# A nanobody interface with Burkholderiales thioredoxin-2

Target, thioredoxin-2 from Burkholderiales: MTDFSTQTNPAAPDDRSWVVCLCAEWCGACREYRPLFEQVARAHAQFRFAWVDIEDHAELADEFDVETFPTLLIAGTDGTRFLGPLLPHAETLARLLGALQPAQPSAPEVATLLDALGREPAGFSVA

Starting nanobody (VHH): QVQLVETGGGLVQPGGSLRLSCTASGFTVEKAAMNWVRQAPGKGLEWLSGIYPGDGYTYYADSVKGRFTISRDNAKNTLYLQMNSLQPDDTAVYFCARVKFGLRGFTAAYWGQGTQVTVSS

Modelled complex:
Amino acid sequence: MTDFSTQTNPAAPDDRSWVVCLCAEWCGACREYRPLFEQVARAHAQFRFAWVDIEDHAELADEFDVETFPTLLIAGTDGTRFLGPLLPHAETLARLLGALQPAQPSAPEVATLLDALGREPAGFSVA
Amino acid sequence: QVQLVETGGGLVQPGGSLRLSCTASGFTVEKAAMNWVRQAPGKGLEWLSGIYPGDGYTYYADSVKGRFTISRDNAKNTLYLQMNSLQPDDTAVYFCARVKFGLRGFTAAYWGQGTQVTVSS
């Protein structure tokens, strides 16, 4: 019987793509969206979901041109599949995840963000 | 060359209404996240409202939600702010802007000269 405790599984590489929401707590749209984002996360275990507050993590977020809330990034080791504005609805994210475009080479700021997420996933992960 | 020109400001009594316009050149407003921001006397910039590229989803700061409405006319490449139930503390210079959100709110990447709105009786 396999034990899935996170404390005892140190070496298993997790290569699932990240779904990242860039948002800010001061924005009402972000506060309303977060529970919907978490709902989608619970239904899509094939991805890792992260919430990145752009004020809490300005050193990572300032490299992005965040022009809307929310701004979504979907990326993994194979590259970036989405970066941009997304309507703050659970069904919109779910449709996007079901119809992802081919990966494109990731920009340096994406690579930096994914590296930070991978080093400390519990600090950003949702569901 | 990107240019934003705000018009429609003026003097209005408390409880009144005003519609601001922002005509853009050098880019297509439908393809950009567009915003209204304001600066009250002696204060910093305050973000009021945004509209998404493409879909035109709108969202608002708590202070103006229900009173202000952002919209755009893509054929005229023009952004609007309808302001209702104006109060004296809405007195400010109003700017349309493309912004980058970040530490301590936002910075304006492009903005116009602004239009003065004064609510007083």

The site comprised target loop residues W26, C27, F64 to P70 and P85 to H89, along with I54, E55 and nearby helical residues. The binder's CDR2 lay against target F69 and P85 to P88, while CDR3 reached from target W26 and V66 toward A58. Numbering runs sequentially along each chain and follows no antibody scheme.

All structures and outcomes here were predicted by computation, and none was measured. Each round made substitutions in the best design so far, called the parent.

## CDR3 and the neighbouring CDR2 loop

Round 1 introduced L103->S, which ranked better and became the parent. Leucine had rested against target A58. Serine kept that contact and hydrogen-bonded to target D62 through both side chain and backbone. These bonds to an acidic residue plausibly outweighed the ones lost between binder K100 and the target D62 backbone, and between binder G105 and target E55.

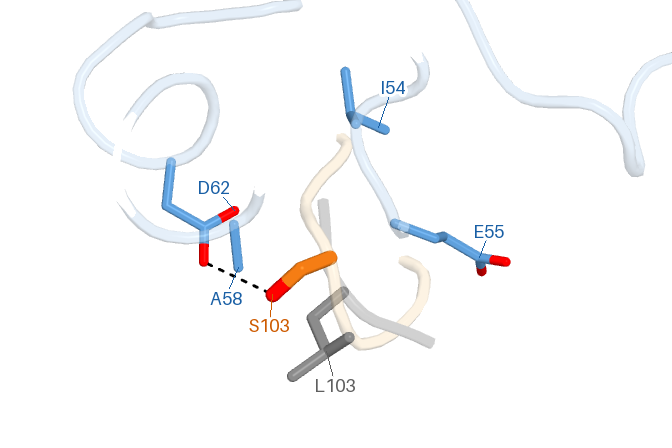
L103->S near target E55, A58 and D62, with the old side chain gray, the new one orange and target residues blue. Each close-up shows one of several predicted models, with close polar atoms joined by dashes; the description keeps to bonds found in a majority of the models.

With Y57->I + F101->L in round 2, the modelled interface deteriorated sharply. In the parent, Y57 lay against target L87 and P88, and F101 against target W26, V66, E67 and F69. The variant, lacking both rings, could not be placed reliably, and this round could not separate their effects.

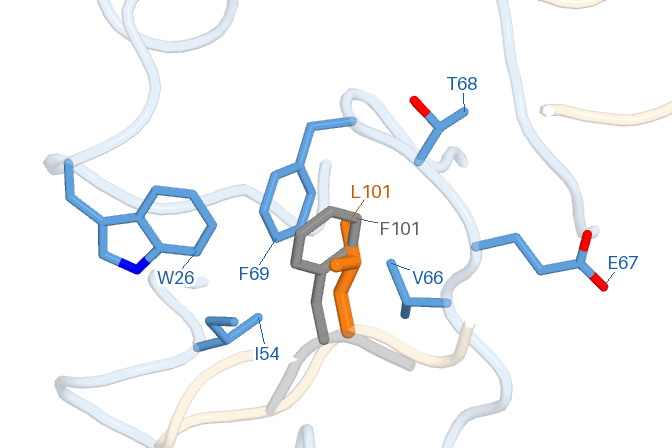
F101->L among target W26, V66, E67 and F69.

Round 3, G102->S + S103->T, ranked far worse. Binder G102 had only grazed target I54 and D62, and the variant had no dependable binding geometry. Losing glycine's flexibility or adding threonine's branch may have disturbed the loop's hydrogen bonds to target D62.

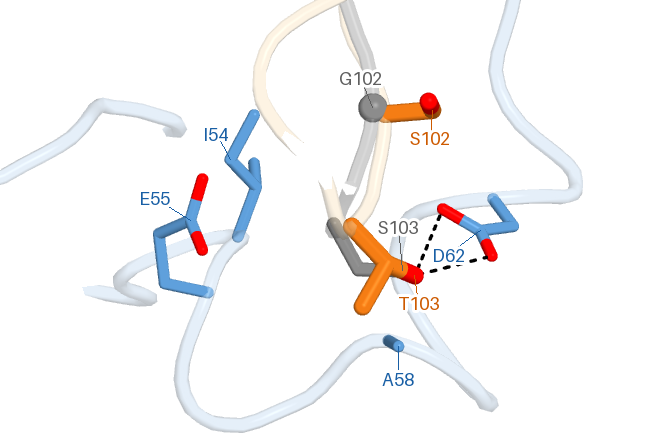
G102->S + S103->T beside target I54, E55, A58 and D62.

P53->I, in round 4, made the design much less likely to bind, by the model. Proline had touched target T68 and P85 only lightly, so contacts hardly explained why the variant's placement became uncertain. Its rigid ring may have held CDR2 in shape.

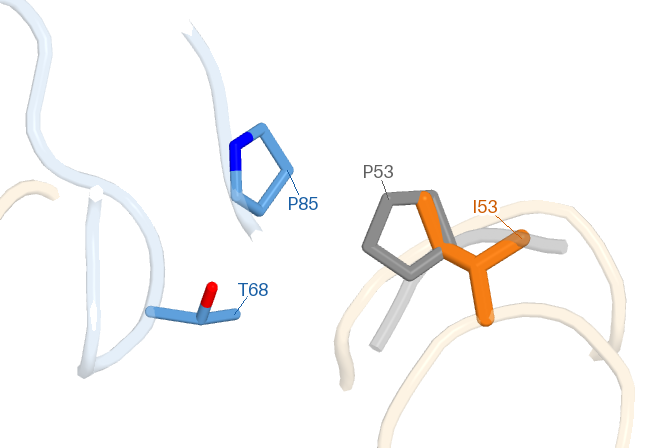
P53->I next to target T68 and P85.

## The surface around target F69

Round 5 tried F101->Y and ranked far worse. Besides its packing, F101 had shared a backbone hydrogen bond with target V66, whereas tyrosine gave no convincing complex. The added hydroxyl may have lacked room or a polar partner beside target W26 and F69.

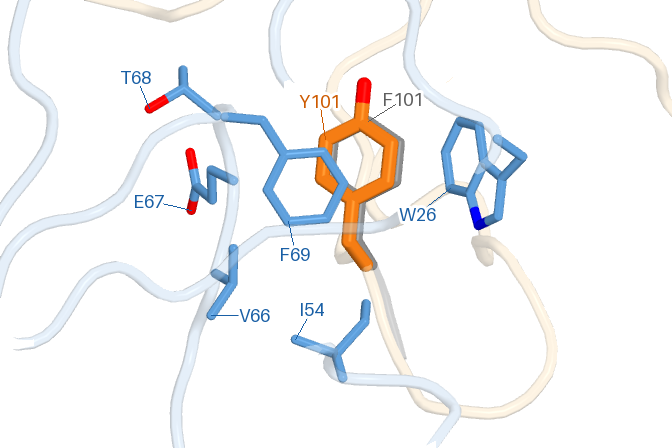
F101->Y near target W26, V66 and F69.

In round 6, Y59->F caused a large deterioration of the modelled interface. The ring still met target C27 and A29, but lost both its packing against target F69 and its hydrogen bond to that residue's backbone. Binder A33 also parted from target E67, and binder Y52 from target P85. The hydroxyl probably helped align the wider binding face.

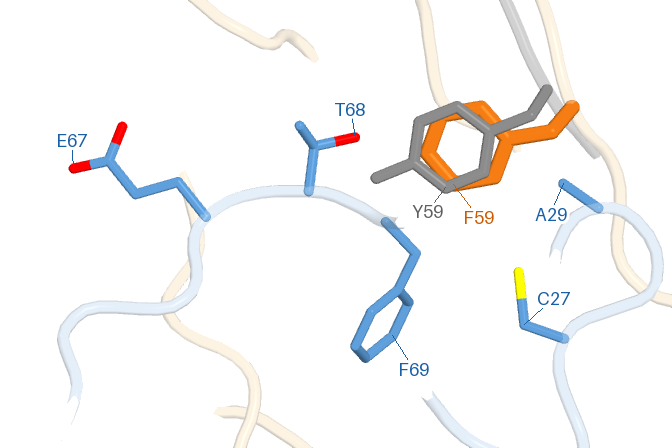
Y59->F beside target C27, A29 and F69.

Round 7 made F101->L alone, and it ranked far worse. No reliable arrangement replaced the parent's contacts with target W26 and F69, so this substitution could by itself account for round 2. Leucine is hydrophobic but lacks a flat face to set against aromatic neighbours.

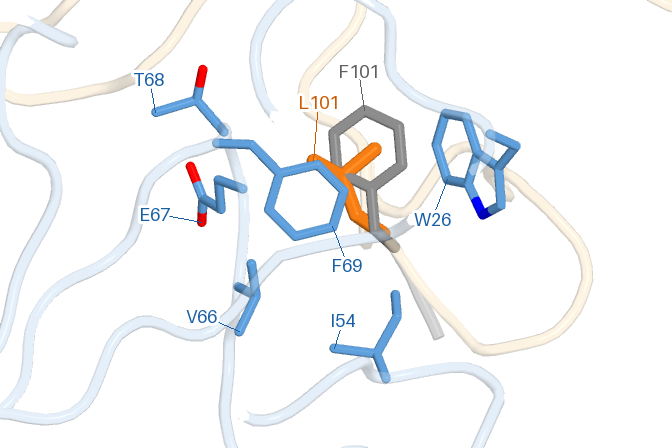
F101->L with target W26, V66, E67 and F69.

After F101->V in round 8, binding was far less likely, by the model. Again the complex was poorly defined. Valine was probably too short to span target W26, V66, E67 and F69 as phenylalanine had. Together, the replacements suggested a need for a nonpolar ring of closely matched size.

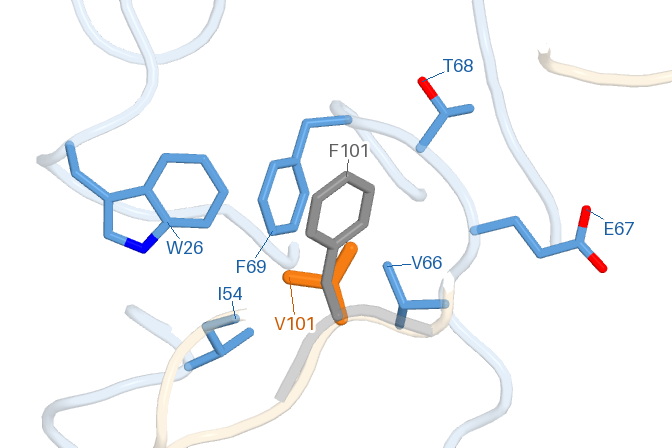
F101->V among target W26, V66, E67 and F69.

## The acidic edge beside CDR3

Round 9 combined K100->Y + S103->K and ranked far worse. The parent's K100 formed a salt bridge with target D65, and its S103 hydroxyl bonded to target D62. Both groups were removed, and the variant found no trustworthy fit. Offering a positive charge elsewhere along this acidic surface evidently did not compensate.

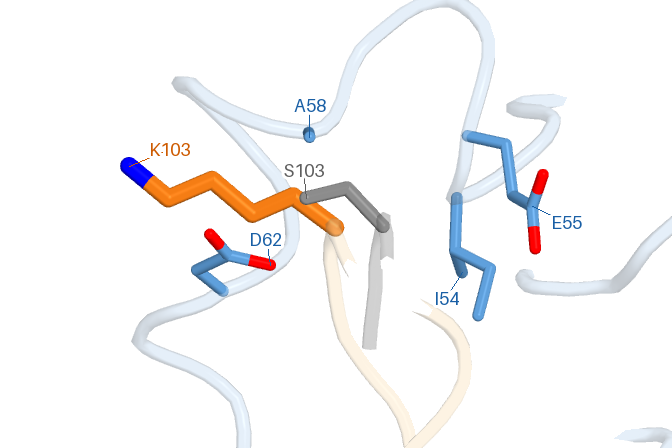
S103->K near target E55, A58 and D62.

V99->I + S103->F left the ranking about level in round 10, so the parent stayed. Binder V99 had brushed target E67, and isoleucine brushed V66 as well. F103 lay against target E55 and A58 and kept the backbone bond to target D62, while the backbone of binder R104 gained a bond to target E55. These contacts may have offset the loss of serine's hydroxyl.

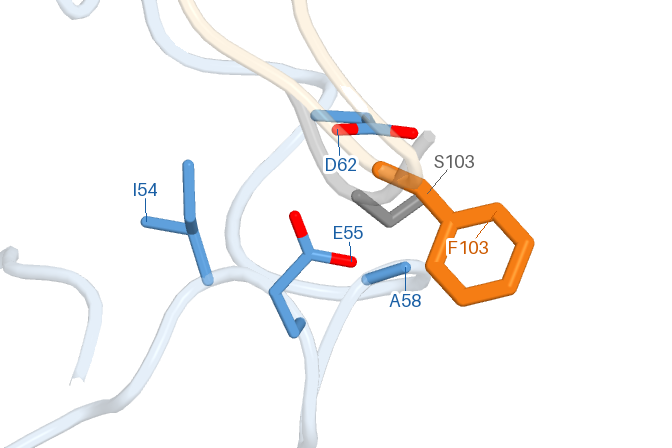
S103->F beside target E55, A58 and D62.

## The target's P85 loop and the CDR3 tip

The modelled interface deteriorated greatly with Y52->I + S103->M in round 11. Binder Y52 had covered target T68, F69 and P85 to L87 and bonded to the target backbone, while S103 engaged target D62. The variant could not be positioned with confidence. Loss of the broad ring was a plausible cause, although methionine may have contributed.

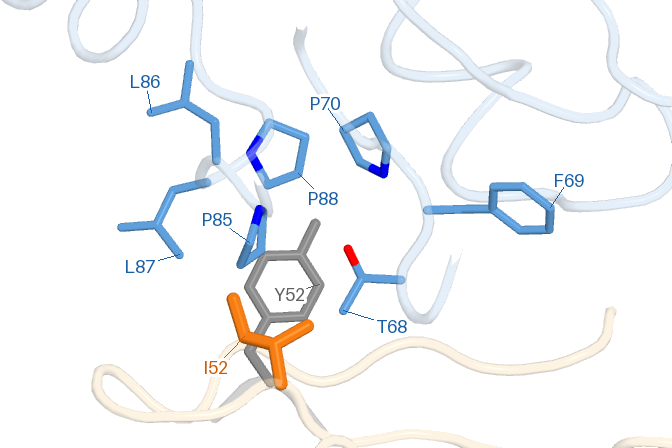
Y52->I, laid onto the parent's pose, near target T68, F69, P70 and P85 to P88.

Round 12, A32->I + D55->E, ranked better, and both substitutions were carried forward. Binder position 32 had no steady target contact before or after, and binder E55 touched target L87 more lightly than aspartate had. Elsewhere, binder R98 gained a salt bridge with target E67. The benefit may have been indirect, and neither substitution could be credited alone.

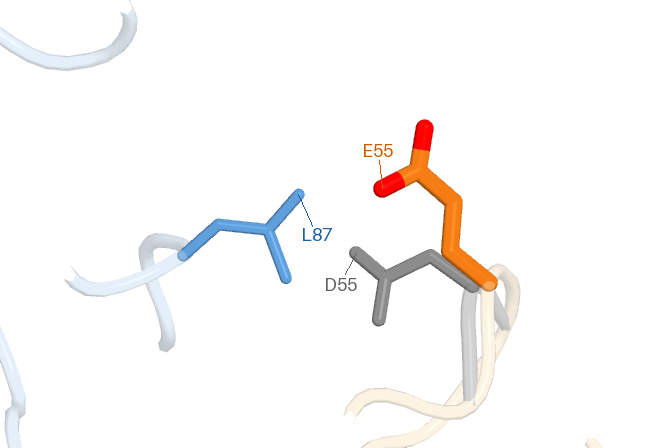
D55->E next to target L87.

G102->F in round 13 left the design much less likely to bind, by the model. Glycine had skimmed target I54, E55 and D62, whereas phenylalanine pressed against D62. CDR2 gained packing on target L87 and P88, but binder A33 lost target E67. Consistent with round 3, the loop may have needed glycine's small size or backbone freedom.

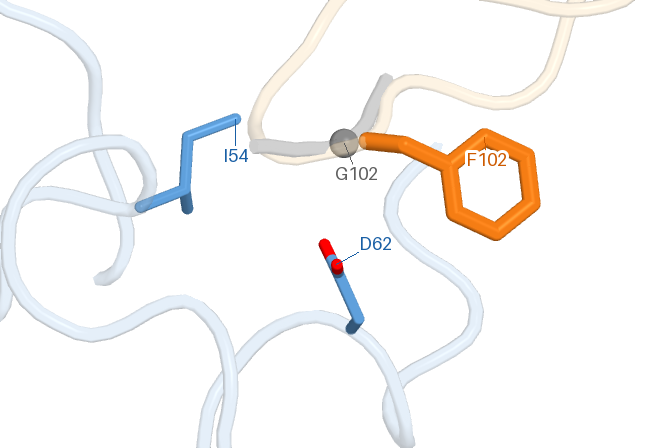
G102->F beside target I54 and D62.

With Y52->F in round 14, the modelled interface improved, giving a new parent. The hydrogen bonds to the backbone of target F69, P70 and L86 disappeared, while the ring kept its packing and added F69. Burying a hydroxyl costs its interactions with water, and those bonds may not have repaid that cost. The same chemical change had gone the other way at binder position 59.

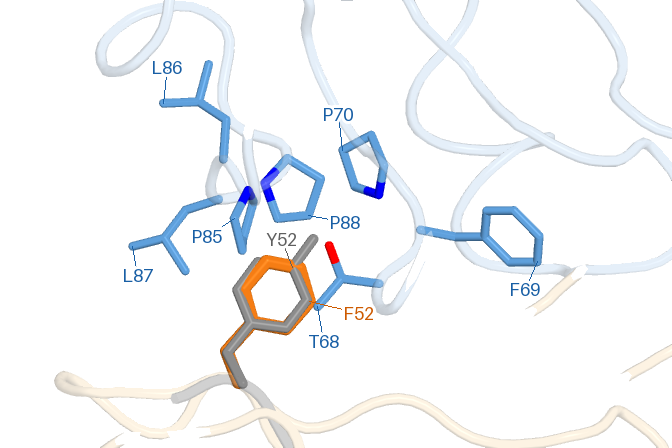
Y52->F among target T68, F69, P70 and P85 to P88.

Round 15, F52->H + S103->F, ranked about the same and was not kept. Histidine retained packing only on target T68 and P85, but bonded to the F69 backbone. F103 preserved contact with target A58 and the backbone bond to target D62. New hydrogen bonds from binder K100 and G105, plus contact between binder F101 and target T68, may have balanced the losses.

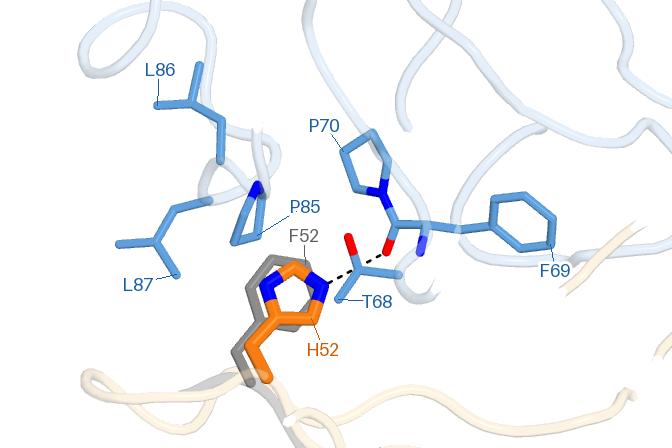
F52->H near target T68, F69 and P85.

## CDR1 and the flank of CDR2

In round 16, A33->F ranked far worse. Alanine had sat against target E67, and phenylalanine reached T68 and P85 too. Binder Y59 and F101 gained contacts with target T68, but binder F52 lost target F69. Despite its wider reach, the bulky ring may have crowded the neighbouring packing.

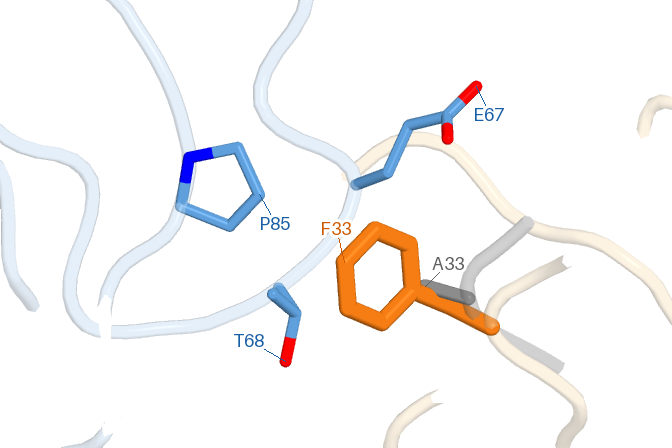
A33->F beside target E67, T68 and P85.

Round 17 introduced Y57->Q, and the modelled interface deteriorated markedly. Glutamine still touched target L87 and P88, but binder A33 left target E67 and binder Y59 lost its bond to the target F69 backbone. The rigid ring may have braced the binder in a way that a flexible side chain could not.

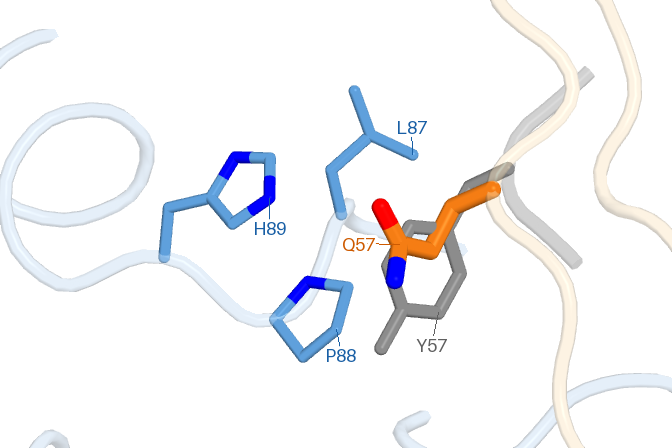
Y57->Q near target L87, P88 and H89.

## The whole interface

The best design came from round 14 and carried A32->I + Y52->F + D55->E + L103->S. It ranked far better than the start, and its interface was predicted with confidence.

Final nanobody: QVQLVETGGGLVQPGGSLRLSCTASGFTVEKIAMNWVRQAPGKGLEWLSGIFPGEGYTYYADSVKGRFTISRDNAKNTLYLQMNSLQPDDTAVYFCARVKFGSRGFTAAYWGQGTQVTVSS

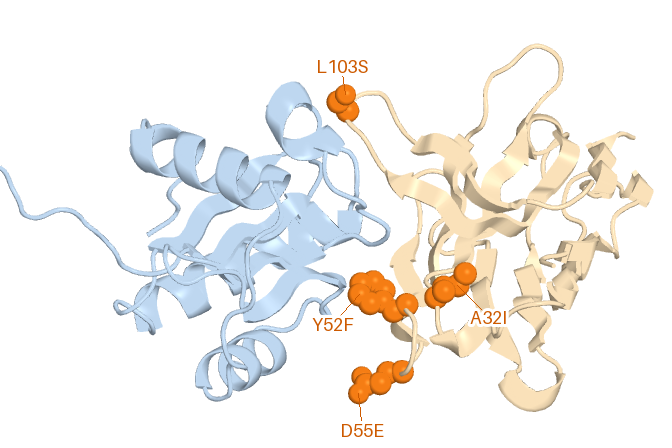
The final complex, with the target pale blue, the binder pale orange and side chains that differ from the start as orange spheres.

The predictions favored a binder with aromatic rings around target W26, F69 and P85 to P88: phenylalanine at 52 and 101, tyrosine at 57, and tyrosine at 59 with its hydroxyl on the target F69 backbone. Along the acidic edge they favored polar partners, with binder R98, K100 and S103 meeting target E67, D65 and D62 respectively, although phenylalanine at 103 was tolerated in paired substitutions. Binder I32 and E55 were favored as a pair. The framework contacts, from binder W47, D62 and K65 to target W26, R31 and E32 respectively, were present at the start and end but never varied.

The predictions argued against bulk at binder A33 or G102, isoleucine in place of P53, loss of the Y57 ring or Y59 hydroxyl, and either shrinking F101 or giving it a hydroxyl.